# Side-chain mutations in a nanobody against nitrosocyanin

The target is bacterial nitrosocyanin: MRRLVTMLPVALSLIATSIPSASAAEPAAMTVTMVNVEYEGTKMWLPGTITVPKGAKVTVKLVNNVPSEPAQHGFAIPAYNVQEVVNRGEPKTVEFTADKAGVFPISCQLHPAHVAGQLVVVP

The starting nanobody, numbered sequentially rather than by an antibody scheme, is: EVQLLESGGGEVQPGGSLRLSCAASGFTISDYVTSWYRQAPGKQREWVSTILRDGSIFYAESVKGRFTISRDNAKNTLYLQMSSLRAEDTAVYYCAKYNWKGDDDENSGGFYWGQGTLVTVKP

Nothing here has been assayed; all structures and effects on binding are a model's predictions.

## Round 1: S56R

The binder's S56, in CDR2, has no consistent contact with the target. With arginine in its place, the design comes out far ahead of the start in the prediction.

R56 forms a salt bridge with target E84, which serine is too short and uncharged to make. It also sits near the positive charge of target K92, but the attraction apparently outweighs that repulsion. This variant becomes the reference, the best design so far, on which new mutations are made and judged.

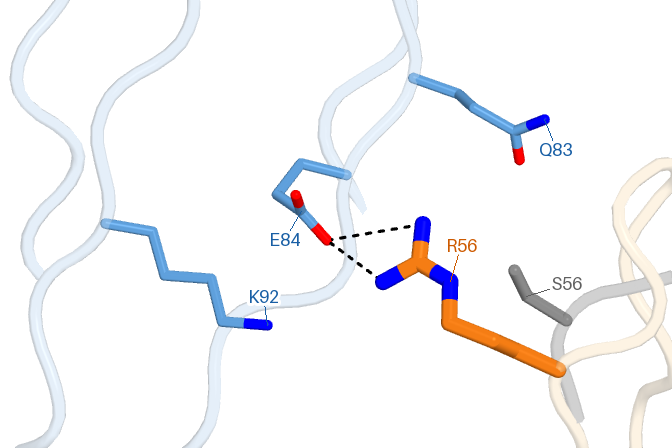
S56R beside target Q83, E84 and K92, with the old side chain in gray, the new one in orange and target residues in blue. Dashes in these pictures mark polar contacts in a single prediction; a bond that most other predictions lack is treated as absent in the text.

## Round 2: V33H and Y98L

Binder V33, in CDR1, rests against target Q109. Y98, in CDR3, contacts target A76, P78 and Q109 and hydrogen-bonds to S107. The double mutant comes out far behind in the prediction and is dropped.

The model cannot place it reliably on the target. Histidine may crowd Q109 while leucine gives up the ring's broad contact, but this round cannot separate the two.

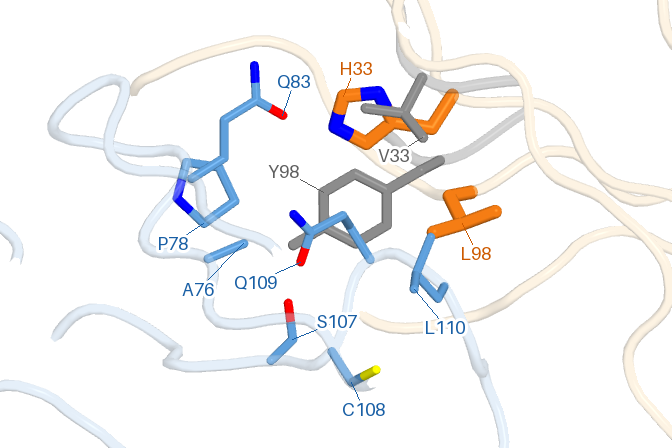
V33H and Y98L, with target residues including A76, P78, S107 and Q109.

## Round 3: Y98Q

Now binder Y98 changes alone, trading the ring that lies against target A76, P78 and Q109 and the hydroxyl that bonds to S107 for a flexible amide. The prediction puts it far behind the reference.

Q98 keeps only the Q109 contact. Binder W100 also loses target Q83 and binder F111 loses target H111, although R56 gains a hydrogen bond to the backbone of target Q83. A polar side chain here may unsettle the neighboring packing. Tyrosine stays.

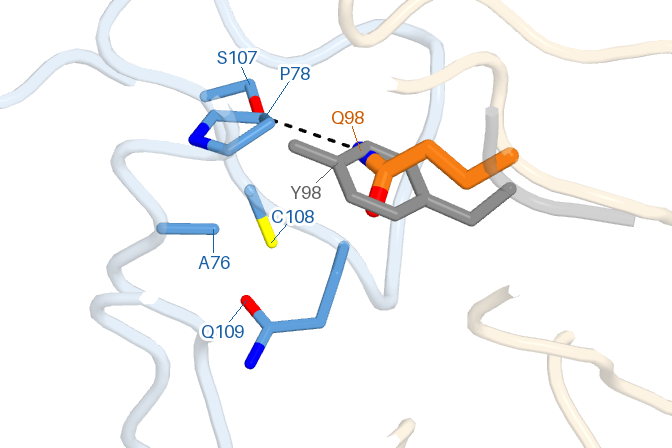
Y98Q shown with target A76, P78 and S107 through Q109.

## Round 4: Y98V

The same tyrosine, spanning target A76, P78, S107 and Q109, becomes a small, branched valine. This variant comes out about level in the prediction, so the reference is unchanged.

Like glutamine, V98 touches only Q109, so its own contacts do not explain the different outcome. Valine may do better because it is compact and nonpolar and leaves the neighboring contacts intact. The hydrogen bond to target S107 looks dispensable.

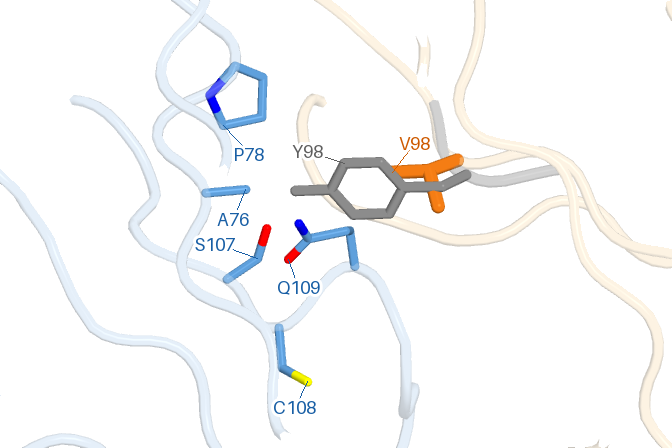
Y98V alongside target A76, P78, S107, C108 and Q109.

## Round 5: D54T and R56K

In the binder's CDR2, D54 grazes target Q83, and R56 holds the salt bridge to target E84. Together, the two mutations come out behind in the prediction, and neither is kept.

T54 makes no lasting contact. K56 loses the bridge yet remains near target K92, keeping the repulsion without its compensation. Arginine's longer reach and forked tip probably suit E84 better, though D54T may share the blame.

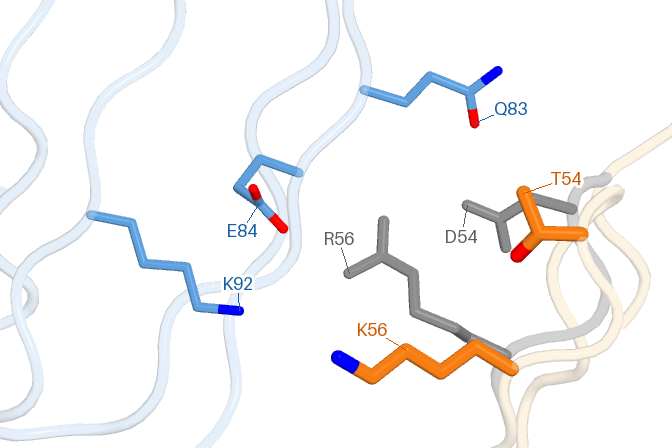
D54T and R56K near target Q83, E84 and K92.

## Round 6: F111M

Binder F111, in CDR3, lies against target Q109, H111 and P112. Methionine keeps the position hydrophobic but removes the ring. In the prediction, it comes out far behind.

No trustworthy pose emerges, so there are no new contacts to read. A flat, rigid ring plausibly supports this target loop in a way a flexible chain cannot. F111 remains.

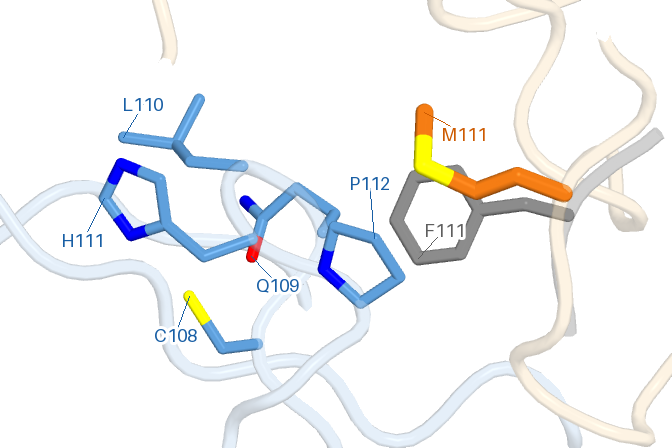
F111M with the target loop from C108 to P112.

## Round 7: W100L

Binder W100, also in CDR3, covers target A76, P78, N81 and Q83 and hydrogen-bonds to N81. Leucine comes out roughly even with it in the prediction.

L100 only brushes P78, N81 and Q83. So much contact is lost at so little cost that the tryptophan probably contributes less than its footprint suggests. With no gain, the reference keeps W100.

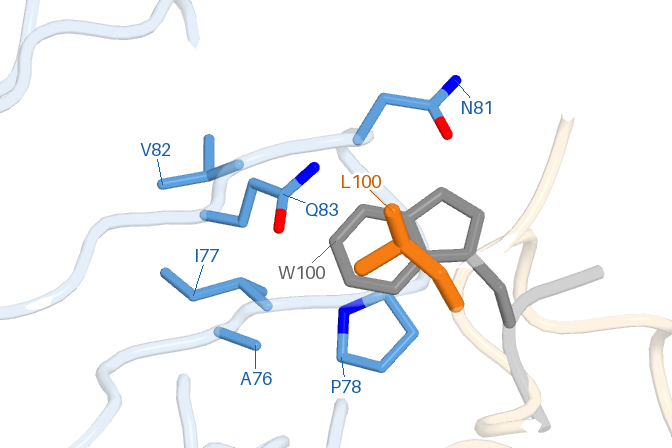
W100L among target residues including A76, P78, N81 and Q83.

## Round 8: V33Y

Binder V33, the small side chain against target Q109, becomes a much larger tyrosine. The result is far behind the reference in the prediction and is discarded.

As with the mutant containing V33H, the model finds no convincing placement. This time position 33 alone is responsible, which suggests there is little room for a ring beside Q109.

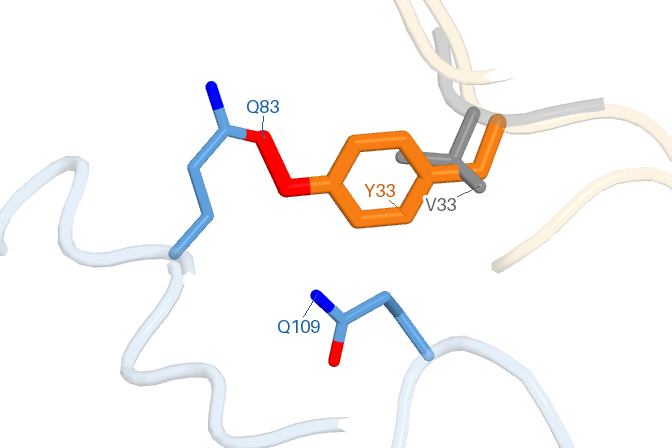
V33Y next to target Q83 and Q109.

## Round 9: S108G

Binder S108, in CDR3, makes only glancing contact with target P105. Removing its side chain brings the design out ahead in the prediction, and S108G joins the reference.

G108 merely skims target P78 and P105, so direct contacts do not account for the gain. Glycine allows backbone angles that other residues disfavor, and it may let the loop settle more comfortably.

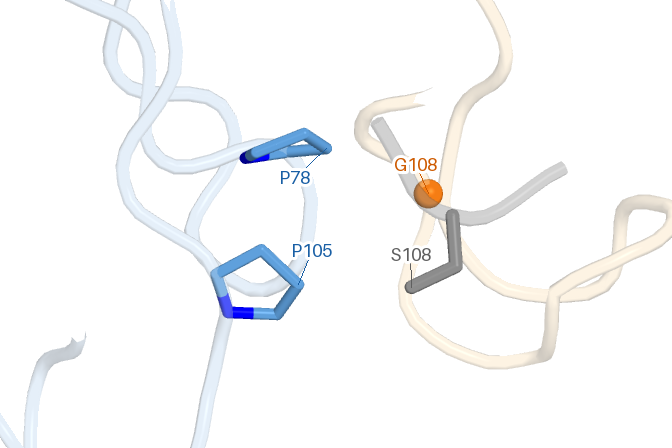
S108G with target P78 and P105.

## Round 10: F111L

The binder's F111 ring, against target Q109, H111 and P112, is now replaced by leucine. This comes out far behind the updated reference in the prediction.

L111 retains only P112, and binder W113 in the framework loses its own contact with that proline. Taken with methionine, this suggests that hydrophobicity alone is insufficient and the ring's shape matters. Phenylalanine is retained.

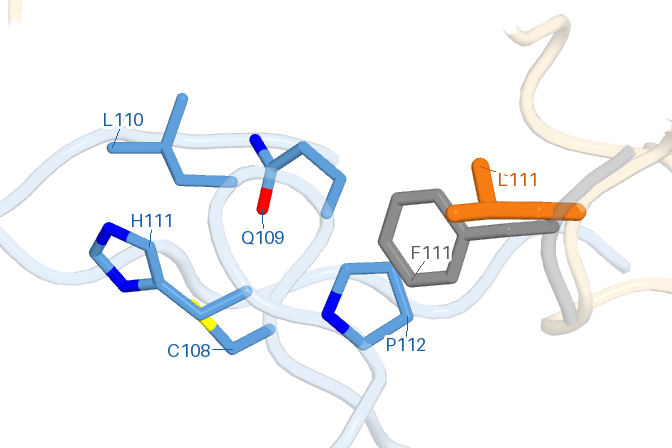
F111L beside target C108, Q109, L110, H111 and P112.

## Round 11: N107M

Binder N107, in CDR3, lightly touches target P78, A79 and V103 through P105. With methionine there, the prediction comes out essentially tied, and the mutation is not adopted.

M107 settles against target F104 and P105. A nonpolar side chain seems a natural match for them, but the firmer contact brings no predicted advantage.

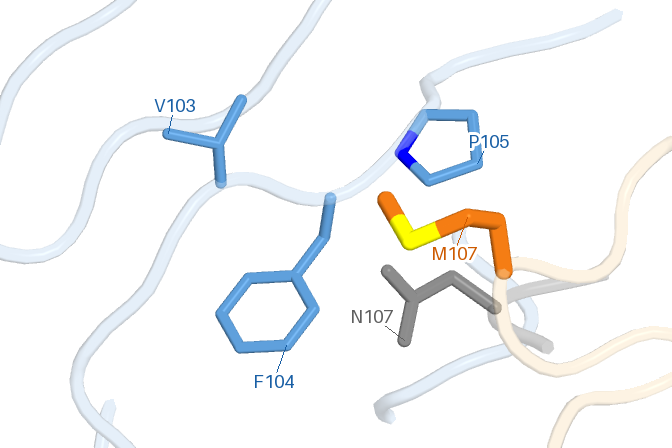
N107M near target V103, F104 and P105.

## Round 12: R53Q and Y98F

Binder R53, in CDR2, hydrogen-bonds to target N81, while Y98 contacts target A76, P78 and Q109 and bonds to S107. The pair of mutations comes out far ahead in the prediction, and both enter the reference.

Q53 hydrogen-bonds to target Q83 instead. F98 keeps the ring's contacts and now rests against S107 without a hydrogen bond, and binder W100 picks up contact with target A76. Losing the hydroxyl may let the ring seat better, and neutral glutamine may suit the target's amides better than arginine. Neither mutation is tested alone, so the credit belongs to the pair.

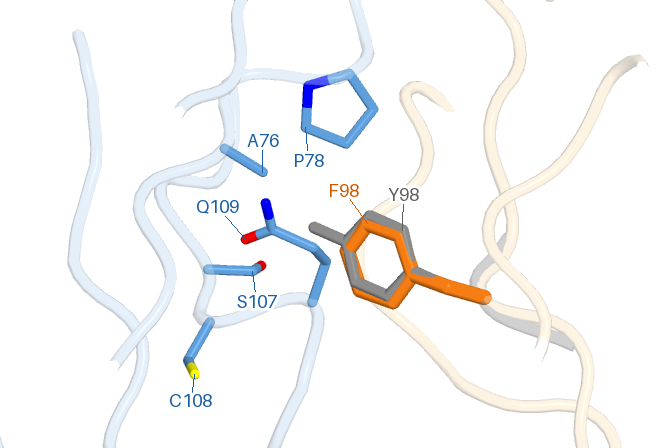
Y98F with target A76, P78, S107, C108 and Q109.

## Round 13: K101L and N107H

In the binder's CDR3, K101 grazes target P78 and A79, and N107 by now lies against target F104 and P105. The double mutant comes out neither ahead nor behind in the prediction.

L101 makes closer contact with A79, and H107 keeps the asparagine's partners. Both positions seem tolerant, unless opposite effects cancel. The reference stands.

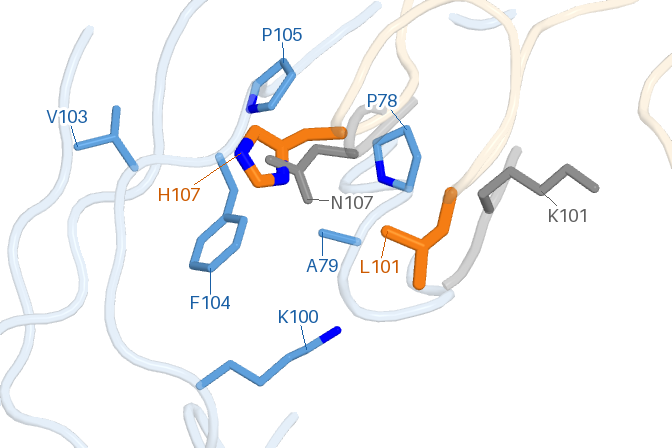
K101L and N107H, with target residues including P78, A79, F104 and P105.

## Round 14: T50Y and N107L

Binder T50, in CDR2, sits against target L110, and binder N107 against target F104 and P105. Mutating both leaves the design far behind in the prediction, so neither change is carried forward.

The nanobody adopts a different pose, with Y50 on target A79 and P105 and L107 on target Y39. Since position 107 accepts methionine and histidine, the likelier cause is a tyrosine too bulky to fit beside L110, although T50Y is not isolated.

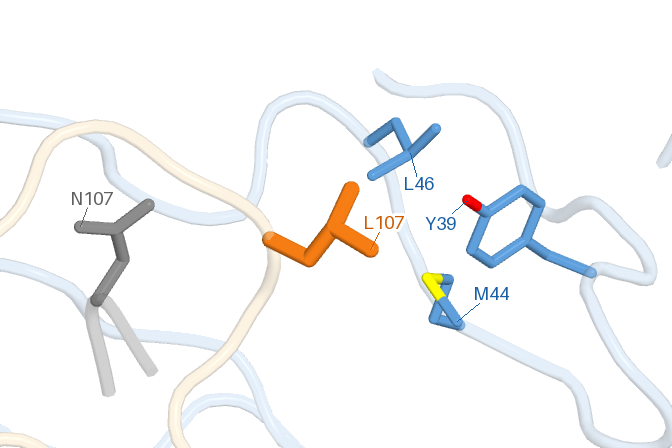
N107L with target Y39, M44 and L46, the old binder overlaid on the new pose.

## Round 15: D103Y

Binder D103, in CDR3, forms a salt bridge with target K100 in the starting design but has no persistent contact in the reference. Tyrosine here comes out far behind in the prediction and is rejected.

Y103 just reaches target A116. Elsewhere, binder F98 loses target A76, W100 loses its hydrogen bond to target N81, and N107 loses target F104, while the backbone of binder Y59 gains a hydrogen bond to target Q72. The scattered losses suggest that aspartate helps maintain the shape of CDR3.

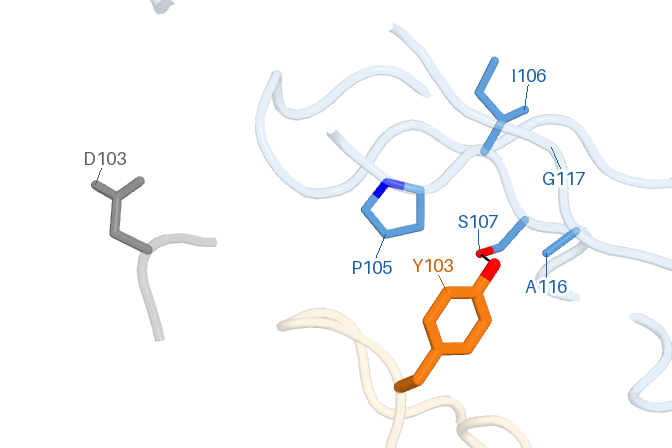
D103Y with target P105 through S107, A116 and G117, the old binder superimposed on the new pose.

## Round 16: G102L

The neighboring binder residue, G102, also lacks any regular target contact. Changing it to leucine gives a design that comes out on a par with the reference in the prediction.

L102 does not engage the target either, and the hydrogen bond from the binder's Y59 backbone to target Q72 appears again. There seems to be room for a side chain here but nothing for it to hold, and glycine stays.

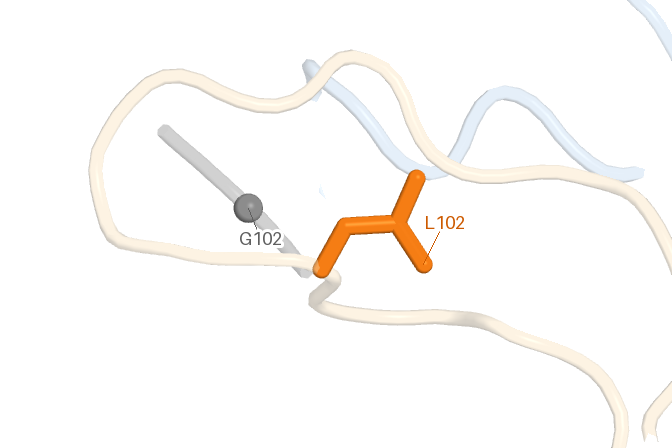
G102L with the old binder laid over the new pose and no target residue near enough to draw.

## Round 17: F98L

Binder F98 spans target A76, P78, S107 and Q109. Swapping it for leucine puts the design behind in the prediction, so the ring is kept.

L98 touches only Q109. Binder L52, N107 and F111 lose target V85, P105 and H111 respectively, although a backbone hydrogen bond forms between binder K101 and target P78. As with glutamine, and unlike valine, the losses spread to other positions, which may matter more than the smaller footprint itself.

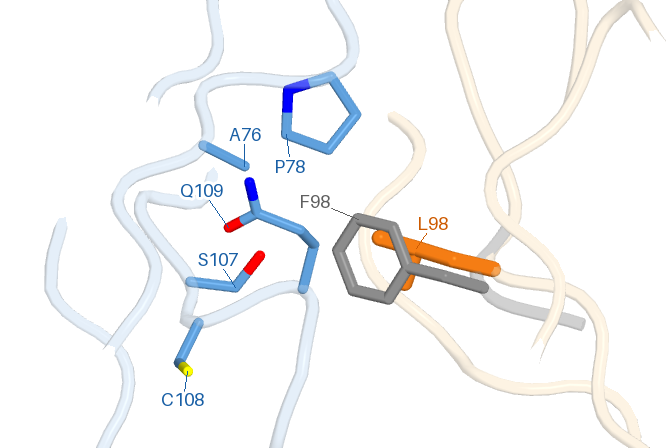
F98L beside target A76, P78 and S107 through Q109.

## The final design and what the target wants

The best design overall is the reference from round 12, carrying R53Q, S56R, Y98F and S108G. It comes out far ahead of the start in the prediction, with a confidently modelled interface.

Its sequence is: EVQLLESGGGEVQPGGSLRLSCAASGFTISDYVTSWYRQAPGKQREWVSTILQDGRIFYAESVKGRFTISRDNAKNTLYLQMSSLRAEDTAVYYCAKFNWKGDDDENGGGFYWGQGTLVTVKP

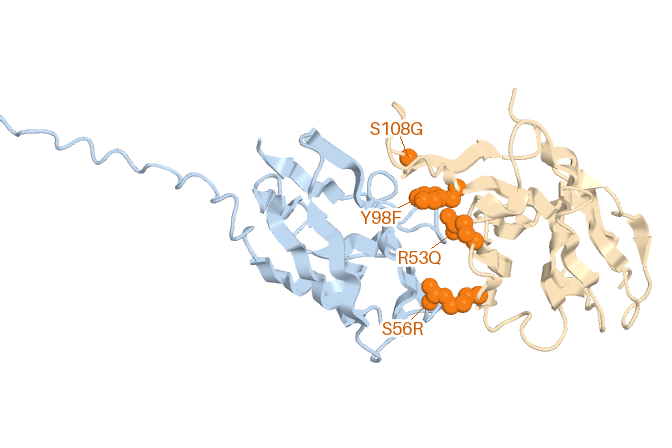
The whole final complex, with the target in pale blue, the binder in pale orange and side chains that differ from the start as orange spheres.

The predictions favor a binder that fits closely around the target's Q109 to P112 loop. That means phenylalanine at binder position 111, a small side chain like valine at 33, and probably a compact one like threonine at 50. Framework residues Y37, W47 and W113 also contact this loop, and binder L52 and F58 cover target V85, though none of these is varied.

At binder position 98, the favored choice is phenylalanine across target A76, P78, S107 and Q109, together with glutamine at 53 bonding to target Q83. A ring is not essential at 98, since valine matches tyrosine. The predictions also favor arginine at binder 56 to pair with target E84, and glycine at 108.

Binder positions 100, 101, 102 and 107 accept some substitutions without predicted gain. The changes to avoid, by the same predictions, are rings at 33 and probably 50, methionine or leucine at 111, glutamine or leucine at 98, and probably lysine at 56. Tyrosine at 103 is also disfavored, even though the aspartate it replaces has no stable target contact in the final design.